The surface this binder covers is a stretch of beta sheet, bordered by a loop and a bit of helix, where greasy side chains lie beside polar ones. It belongs to our target, a Bet v I/Major latex protein domain-containing protein from asterids.

Here is the target: MAQLCRLEHQIEIKSSPAWFFDIYKNKTYLMPKISPDNIQSIQVLEGDGRSVGSVRMWTYILGSPVMAKDKIDAVDEENRSITFDLIGGEVTNYYKSFKATLQATSKDGTNLAKWTLEYEKANEHVPTPHSHIDFLATLGREIDSYLLKA

And here is the starting design, a 66-residue minibinder: SEKAAEEFFLELVKIGYKFMQEQKAKGKDSKKLNQAYRDFLKALFEAPGDPAKQIEILQAFMAKIA

In silico complex, binder last:
């Protein structure tokens, strides 16, 4: 019945991959100012908010305000990759598991931000999480714009 | 329970958000409204497990931006 699924999306960014990754790793507190129509708050529940095992509570807009609790699952500084495990909130009513990985890279002179969603639907009627991809891409474009003005 | 507290918190978040959007529709300064809303959410988070205080925080926010 349940099956681990994968959905990828990437965008071109003009900012440094290292600077882009740093927002997601160390500077999530800037996101409500960077993208006020999408990120409303991030509150650290456990740990320092940036190390593996840290737990945060996100309030964000996906049509209307929603909340999610996540845990930083993995950080790969060398490859500018970070994985978030969604462990609570409304999303867990629809998905048995839901992980999101950001990787920021350079390839052939082009900088890229890629999101990979790995998830198990709670049942066959749960939609593929395209809305989460659209949200992440929109947020990513606003982060890129912010970084170009700094 | 933790779930019930999270649901209550989210309900207040939604009420505040809807009211803020109504003020934006009246033509009030979106940048100031966004900042006030962020301050409201921070205040809510700093009052965990205290529904009466959280309601007071919502009411103060709504009064401030009305």
């Amino acid at each position: 019945m349940a099956q681990l699924c994968r959905l990828e999306h990437q965008i071109e960014i003009k900012s440094s991959p290292a600077w882009f990754f740093d927002i997601y790793k160390n500077k999530t507190y800037l996101m409500p100012k960077i993208s006020p129509d999408n990120i409303q708050s991030i509150q650290v529940l456990e740990g320092d908010g940036r190390s593996v095992g840290s737990v945060r509570m996100w309030t964000y807009i996906l049509g209307s305000p929603v909340m999610a609790k996540d845990k930083i699952d993995a950080v790969d500084e060398e490859n500018r990759s970070i994985t978030f495990d969604l462990i609570g909130g409304e999303v867990t009513n629809y998905y048995k598991s839901f992980k999101a990985t950001l990787q920021a890279t350079s390839k052939d002179g082009t900088n890229l931000a890629k999101w990979t969603l790995e998830y198990e639907k709670a049942n066959e009627h749960v939609p593929t999480p395209h809305s989460h991809i659209d949200f992440l891409a929109t947020l990513g474009r606003e982060i890129d714009s912010y970084l170009l003005k700094a | 329970s933790e779930k019930a507290a999270e649901e209550f918190f989210l309900e207040l978040v939604k009420i505040g958000y809807k009211f803020m959007q109504e003020q934006k529709a009246k033509g009030k300064d979106s940048k100031k409204l966004n900042q006030a809303y962020r301050d409201f959410l921070k205040a809510l988070f700093e009052a965990p497990g205290d529904p009466a205080k959280q309601i007071e925080i919502l009411q103060a926010f709504m009064a401030k931006i009305a």

Every structure and effect on binding I describe is computed, not measured in a laboratory.

The binder's first helix lays Phe9, Leu10, Val13, Lys14 and Tyr17 over the target's hydrophobic Ile61, Pro65, Val66 and Met67. Its second helix faces more polar ground, including target Gln40, Ser41 and Gln43. Each variant adds a mutation to the running best and is compared with it.

With K42N installed, the design is predicted to be a superior binder. Lys42, on the second helix, only grazes target Gln43, whereas asparagine hydrogen-bonds to it. A short amide plausibly suits this neutral, polar partner better than a long, charged chain. We carry K42N forward.

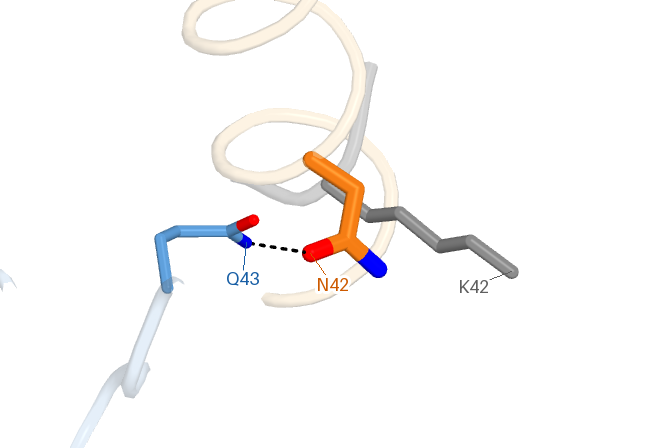
K42N beside target Gln43, with the old side chain gray, the new one orange and the target's residues blue. Each close-up shows one of several predicted models, with close polar atoms joined by dashes; some don't hold up in repeat predictions, and the text doesn't count them.

R38Q is worth a look, because it is predicted to impair binding. On the second helix, Arg38 rests against target Pro32, while glutamine instead hydrogen-bonds to the backbone of target Gln40. Contacts shift elsewhere: binder Glu6 gains a salt bridge to target Lys69, but binder Asn34, Leu41 and Phe45 each lose packing. Perhaps the second helix sits less snugly.

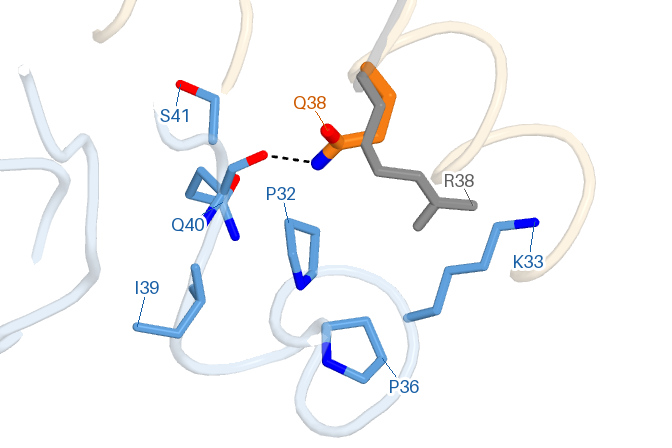
R38Q with target Pro32, Pro36, Gln40 and Ser41.

With Y17F, modelled binding comes out weaker than for the running best. Tyr17, on the first helix, covers target Ile61 and Pro65. Phenylalanine removes only the hydroxyl, so that group appears to matter, but the variant cannot be placed reliably and the contacts don't tell us why.

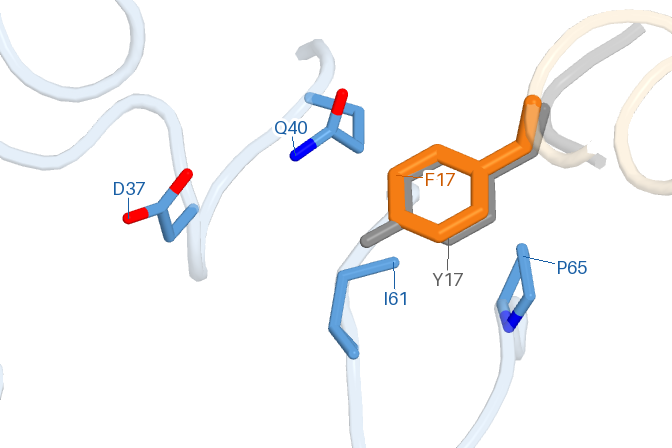
Y17F with target Asp37, Gln40, Ile61 and Pro65.

Consider Y17I, which is expected to worsen binding greatly. Again no dependable pose emerges. Isoleucine is hydrophobic, but short and branched, and since it fares worse than phenylalanine, I infer that a broad ring helps cover target Ile61 and Pro65.

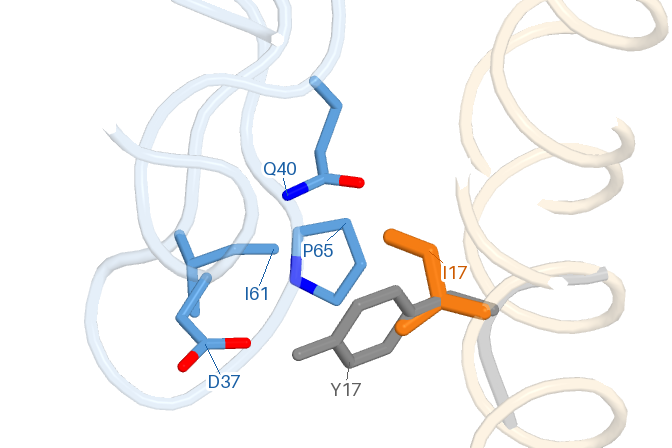
Y17I laid onto the earlier design's pose, with target Ile61 and Pro65.

For the binder in complex with the target, R38E is computed to be an affinity-reducing change. Arginine's long chain lies against target Pro32, and with glutamate the binder's placement becomes uncertain. Either the shorter reach or the reversed charge could be responsible.

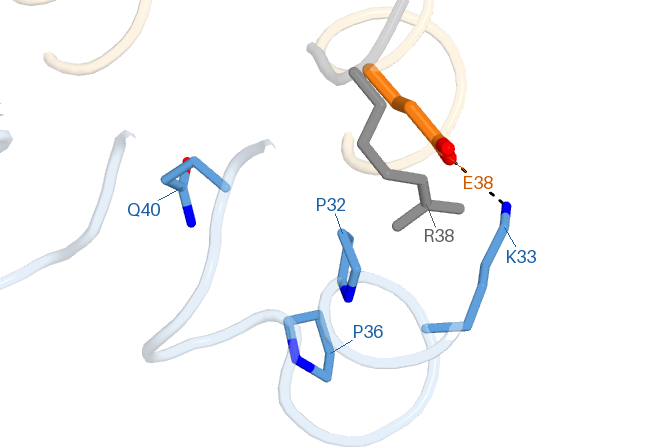
R38E with target Pro32, Lys33, Pro36 and Gln40.

Within the binder, the L41Y change sharply decreases predicted affinity. Leu41, on the second helix, nestles against target Gln40, Ser41 and Thr59. A tyrosine ring may be too bulky to fit between helix and sheet, though we have no trustworthy pose to confirm that.

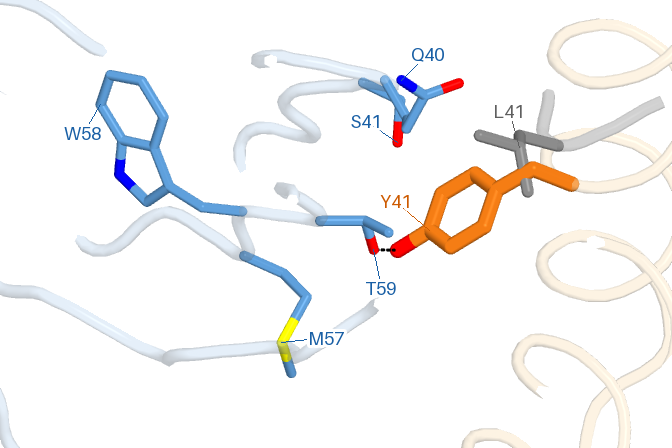
L41Y with target Gln40, Ser41, Met57 and Thr59.

With L10V installed, we expect a far inferior binder. Leu10 reaches from the first helix to target Val66 and Met67, and the valine variant finds no convincing position on the target. Valine is a carbon shorter and less comfortable in a helix, so being greasy is apparently not enough.

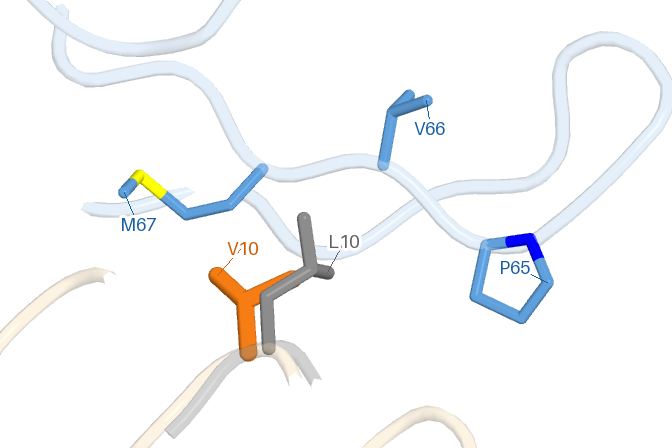
L10V with target Pro65, Val66 and Met67.

L10R deserves a look, because it impairs computed binding. Arginine gives up leucine's packing against target Val66 and Met67 to lie against target Glu90 and form a salt bridge with it. That charge pair presumably cannot repay the lost hydrophobic contact.

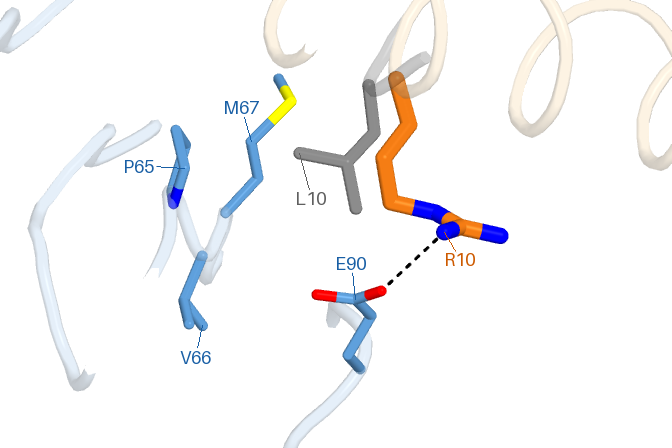
L10R with target Val66, Met67 and Glu90.

With L41I, predicted binding comes out stronger than for the running best. Where leucine touches target Gln40, Ser41 and Thr59, isoleucine keeps only Thr59. But binder Val13 now meets target Pro65, binder Asn34 hydrogen-bonds to target Asp37, and binder Arg38 reaches target Gln40. The same volume, branched differently, may let the helices settle better. L41I joins K42N in the running best.

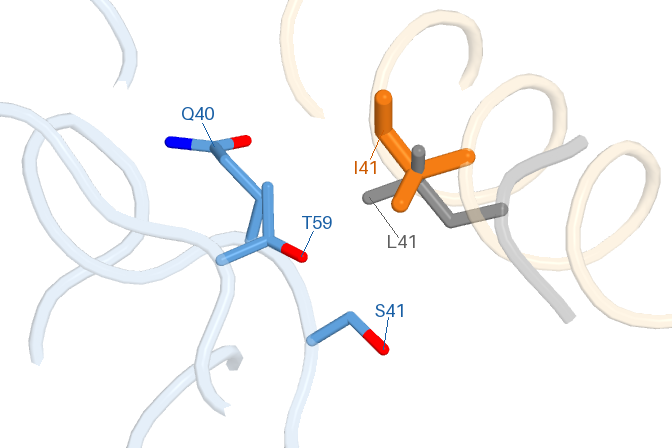
L41I with target Gln40, Ser41 and Thr59.

Consider L10M, which is predicted to worsen binding. Methionine keeps leucine's contacts with target Val66 and Met67 and adds Pro65. However, binder Phe9 and Phe45 both lose touch with target Met67, suggesting that the longer, more flexible chain disturbs the packing around it.

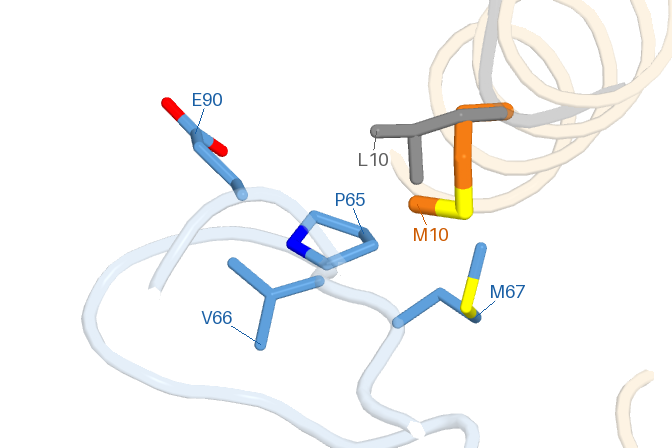
L10M with target Pro65, Val66 and Met67.

In the modelled complex, F45D is a strongly affinity-reducing change. Phe45, on the second helix, spans target Gln43, Met57 and Met67. Aspartate hydrogen-bonds to target Ser41 and Gln43 but abandons the methionines, and binder Asn34 lets go of target Pro36 and Asp37. The new bonds probably cannot offset uncovering a greasy patch and pulling water away from a charge.

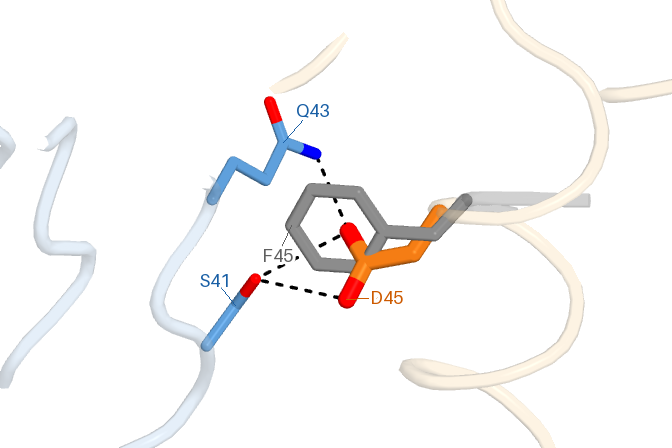
F45D with target Ser41 and Gln43, the old binder laid onto the new pose.

Within the binder, the K24G change decreases computed affinity. Lys24, on the first helix, forms a salt bridge with Asp37 in the target's loop, while glycine makes no lasting contact. Losing that pair is the likely cost, and glycine may also loosen the helix.

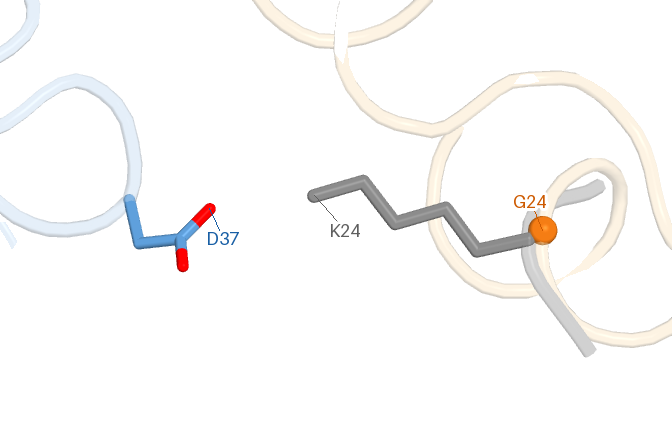
K24G with target Asp37.

With F45H installed, the prediction is an inferior binder. Histidine still leans on target Gln43, but lacks phenylalanine's contacts with target Met57 and Met67. A smaller, more polar ring seems a poorer partner for methionines.

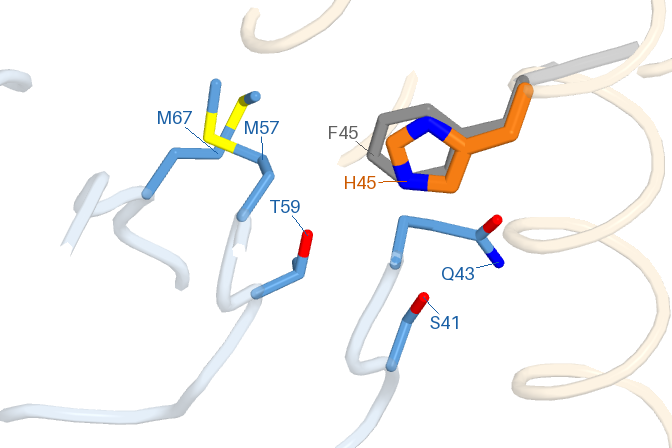
F45H with target Gln43, Met57 and Met67.

L10P is worth examining, because it severely impairs modelled binding. Proline keeps leucine's contact with target Met67 but loses Val66. It also lacks the backbone hydrogen that a helix relies on, so it may distort the first helix. New salt bridges from binder Glu2 and Glu6 to target Lys69 evidently don't compensate.

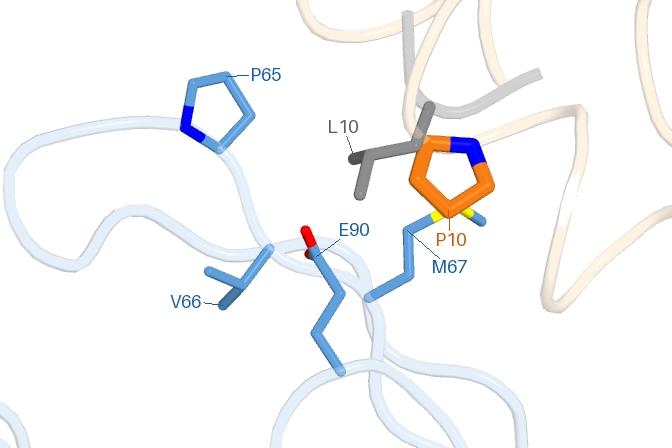
L10P with target Pro65, Val66 and Met67.

With R38Q, now made alongside Ile41, predicted binding comes out far stronger than for the running best. Glutamine preserves arginine's packing against target Pro32 and Gln40 and adds hydrogen bonds to the backbone of target Pro32 and Ile39. Its amide can both donate and accept, which suits exposed backbone. Recall that this mutation ranks worse alongside Leu41. The two backgrounds differ only by L41I, so isoleucine plausibly seats the helix where glutamine can make these bonds without costing its neighbours their contacts. We carry R38Q forward.

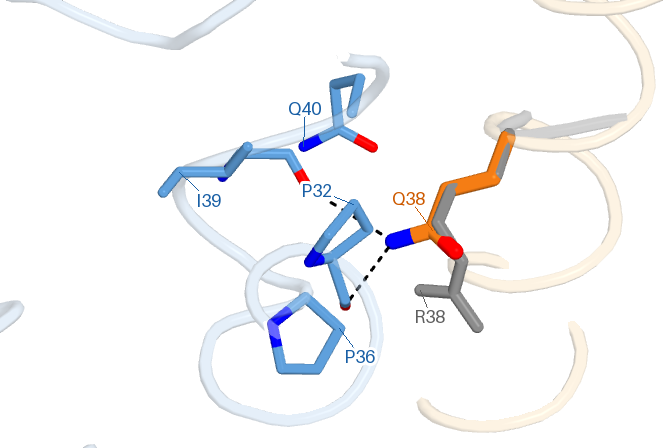
R38Q with target Pro32, Pro36, Ile39 and Gln40.

Consider F45S, which is expected to worsen binding greatly. In place of phenylalanine's broad contact with target Gln43, Met57 and Met67, serine merely brushes Gln43, and binder Asn42 loses its hydrogen bond to that residue. The ring may therefore support its polar neighbour as well as cover the methionines.

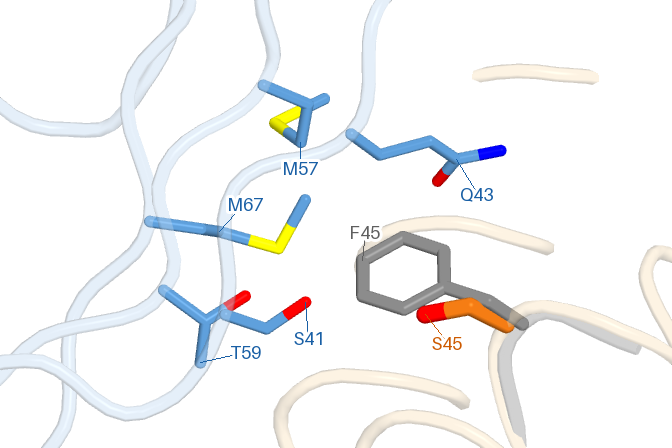
F45S with target Gln43, Met57 and Met67.

For the binder in complex with the target, L10G is predicted to reduce affinity sharply. Leucine's hold on target Val66 and Met67 dwindles to a faint touch on Met67. Farther away, binder Lys24, Asn34 and Phe45 lose contacts too, although binder Glu2 and Glu6 pair with target Lys69. An empty space and a floppier helix may unsettle the whole interface.

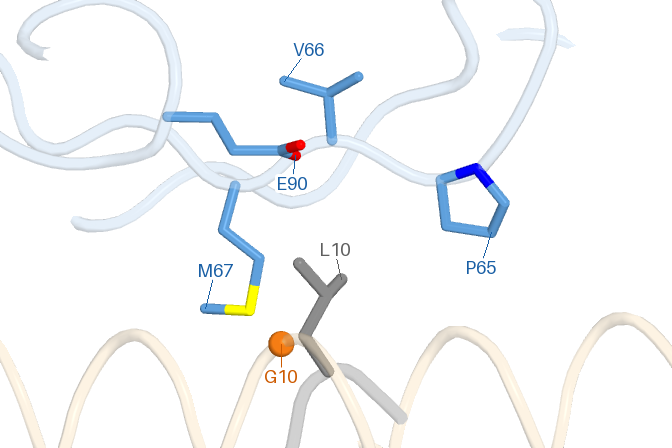
L10G with target Pro65, Val66 and Met67.

The best design overall combines K42N, L41I and R38Q. It is predicted to bind far better than the start, and its interface is modelled with confidence.

Here is its sequence: SEKAAEEFFLELVKIGYKFMQEQKAKGKDSKKLNQAYQDFINALFEAPGDPAKQIEILQAFMAKIA

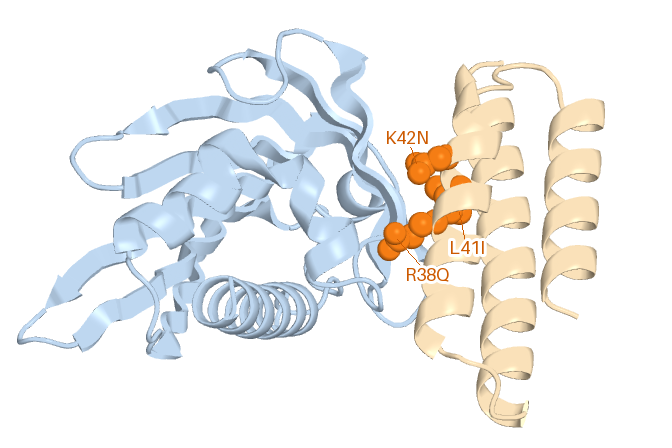
The whole final complex, target pale blue and binder pale orange, with side chains that differ from the start as orange spheres.

So what does this target want? On the binder's first helix, the predictions favor closely fitted packing: Leu10 against target Val66 and Met67, and Tyr17, hydroxyl included, over target Ile61 and Pro65. They also favor a positive charge at binder position 24, facing target Asp37.

On the second helix, they favor a large hydrophobic ring, Phe45, over the target's methionines, and compact, branched Ile41 against target Thr59. Neutral amides suit the polar ground: binder Asn42 bonds to target Ser41 and Gln43, and binder Gln38, when paired with Ile41, bonds to the backbone of target Pro32 and Ile39.

In the binder, the predictions argue against shortening, charging or reshaping Leu10, removing the ring at 17, glycine at 24, glutamate at 38, a bulky ring at 41, and small or polar residues at 45. Above all, they favor adding polar bonds only where the hydrophobic packing stays intact.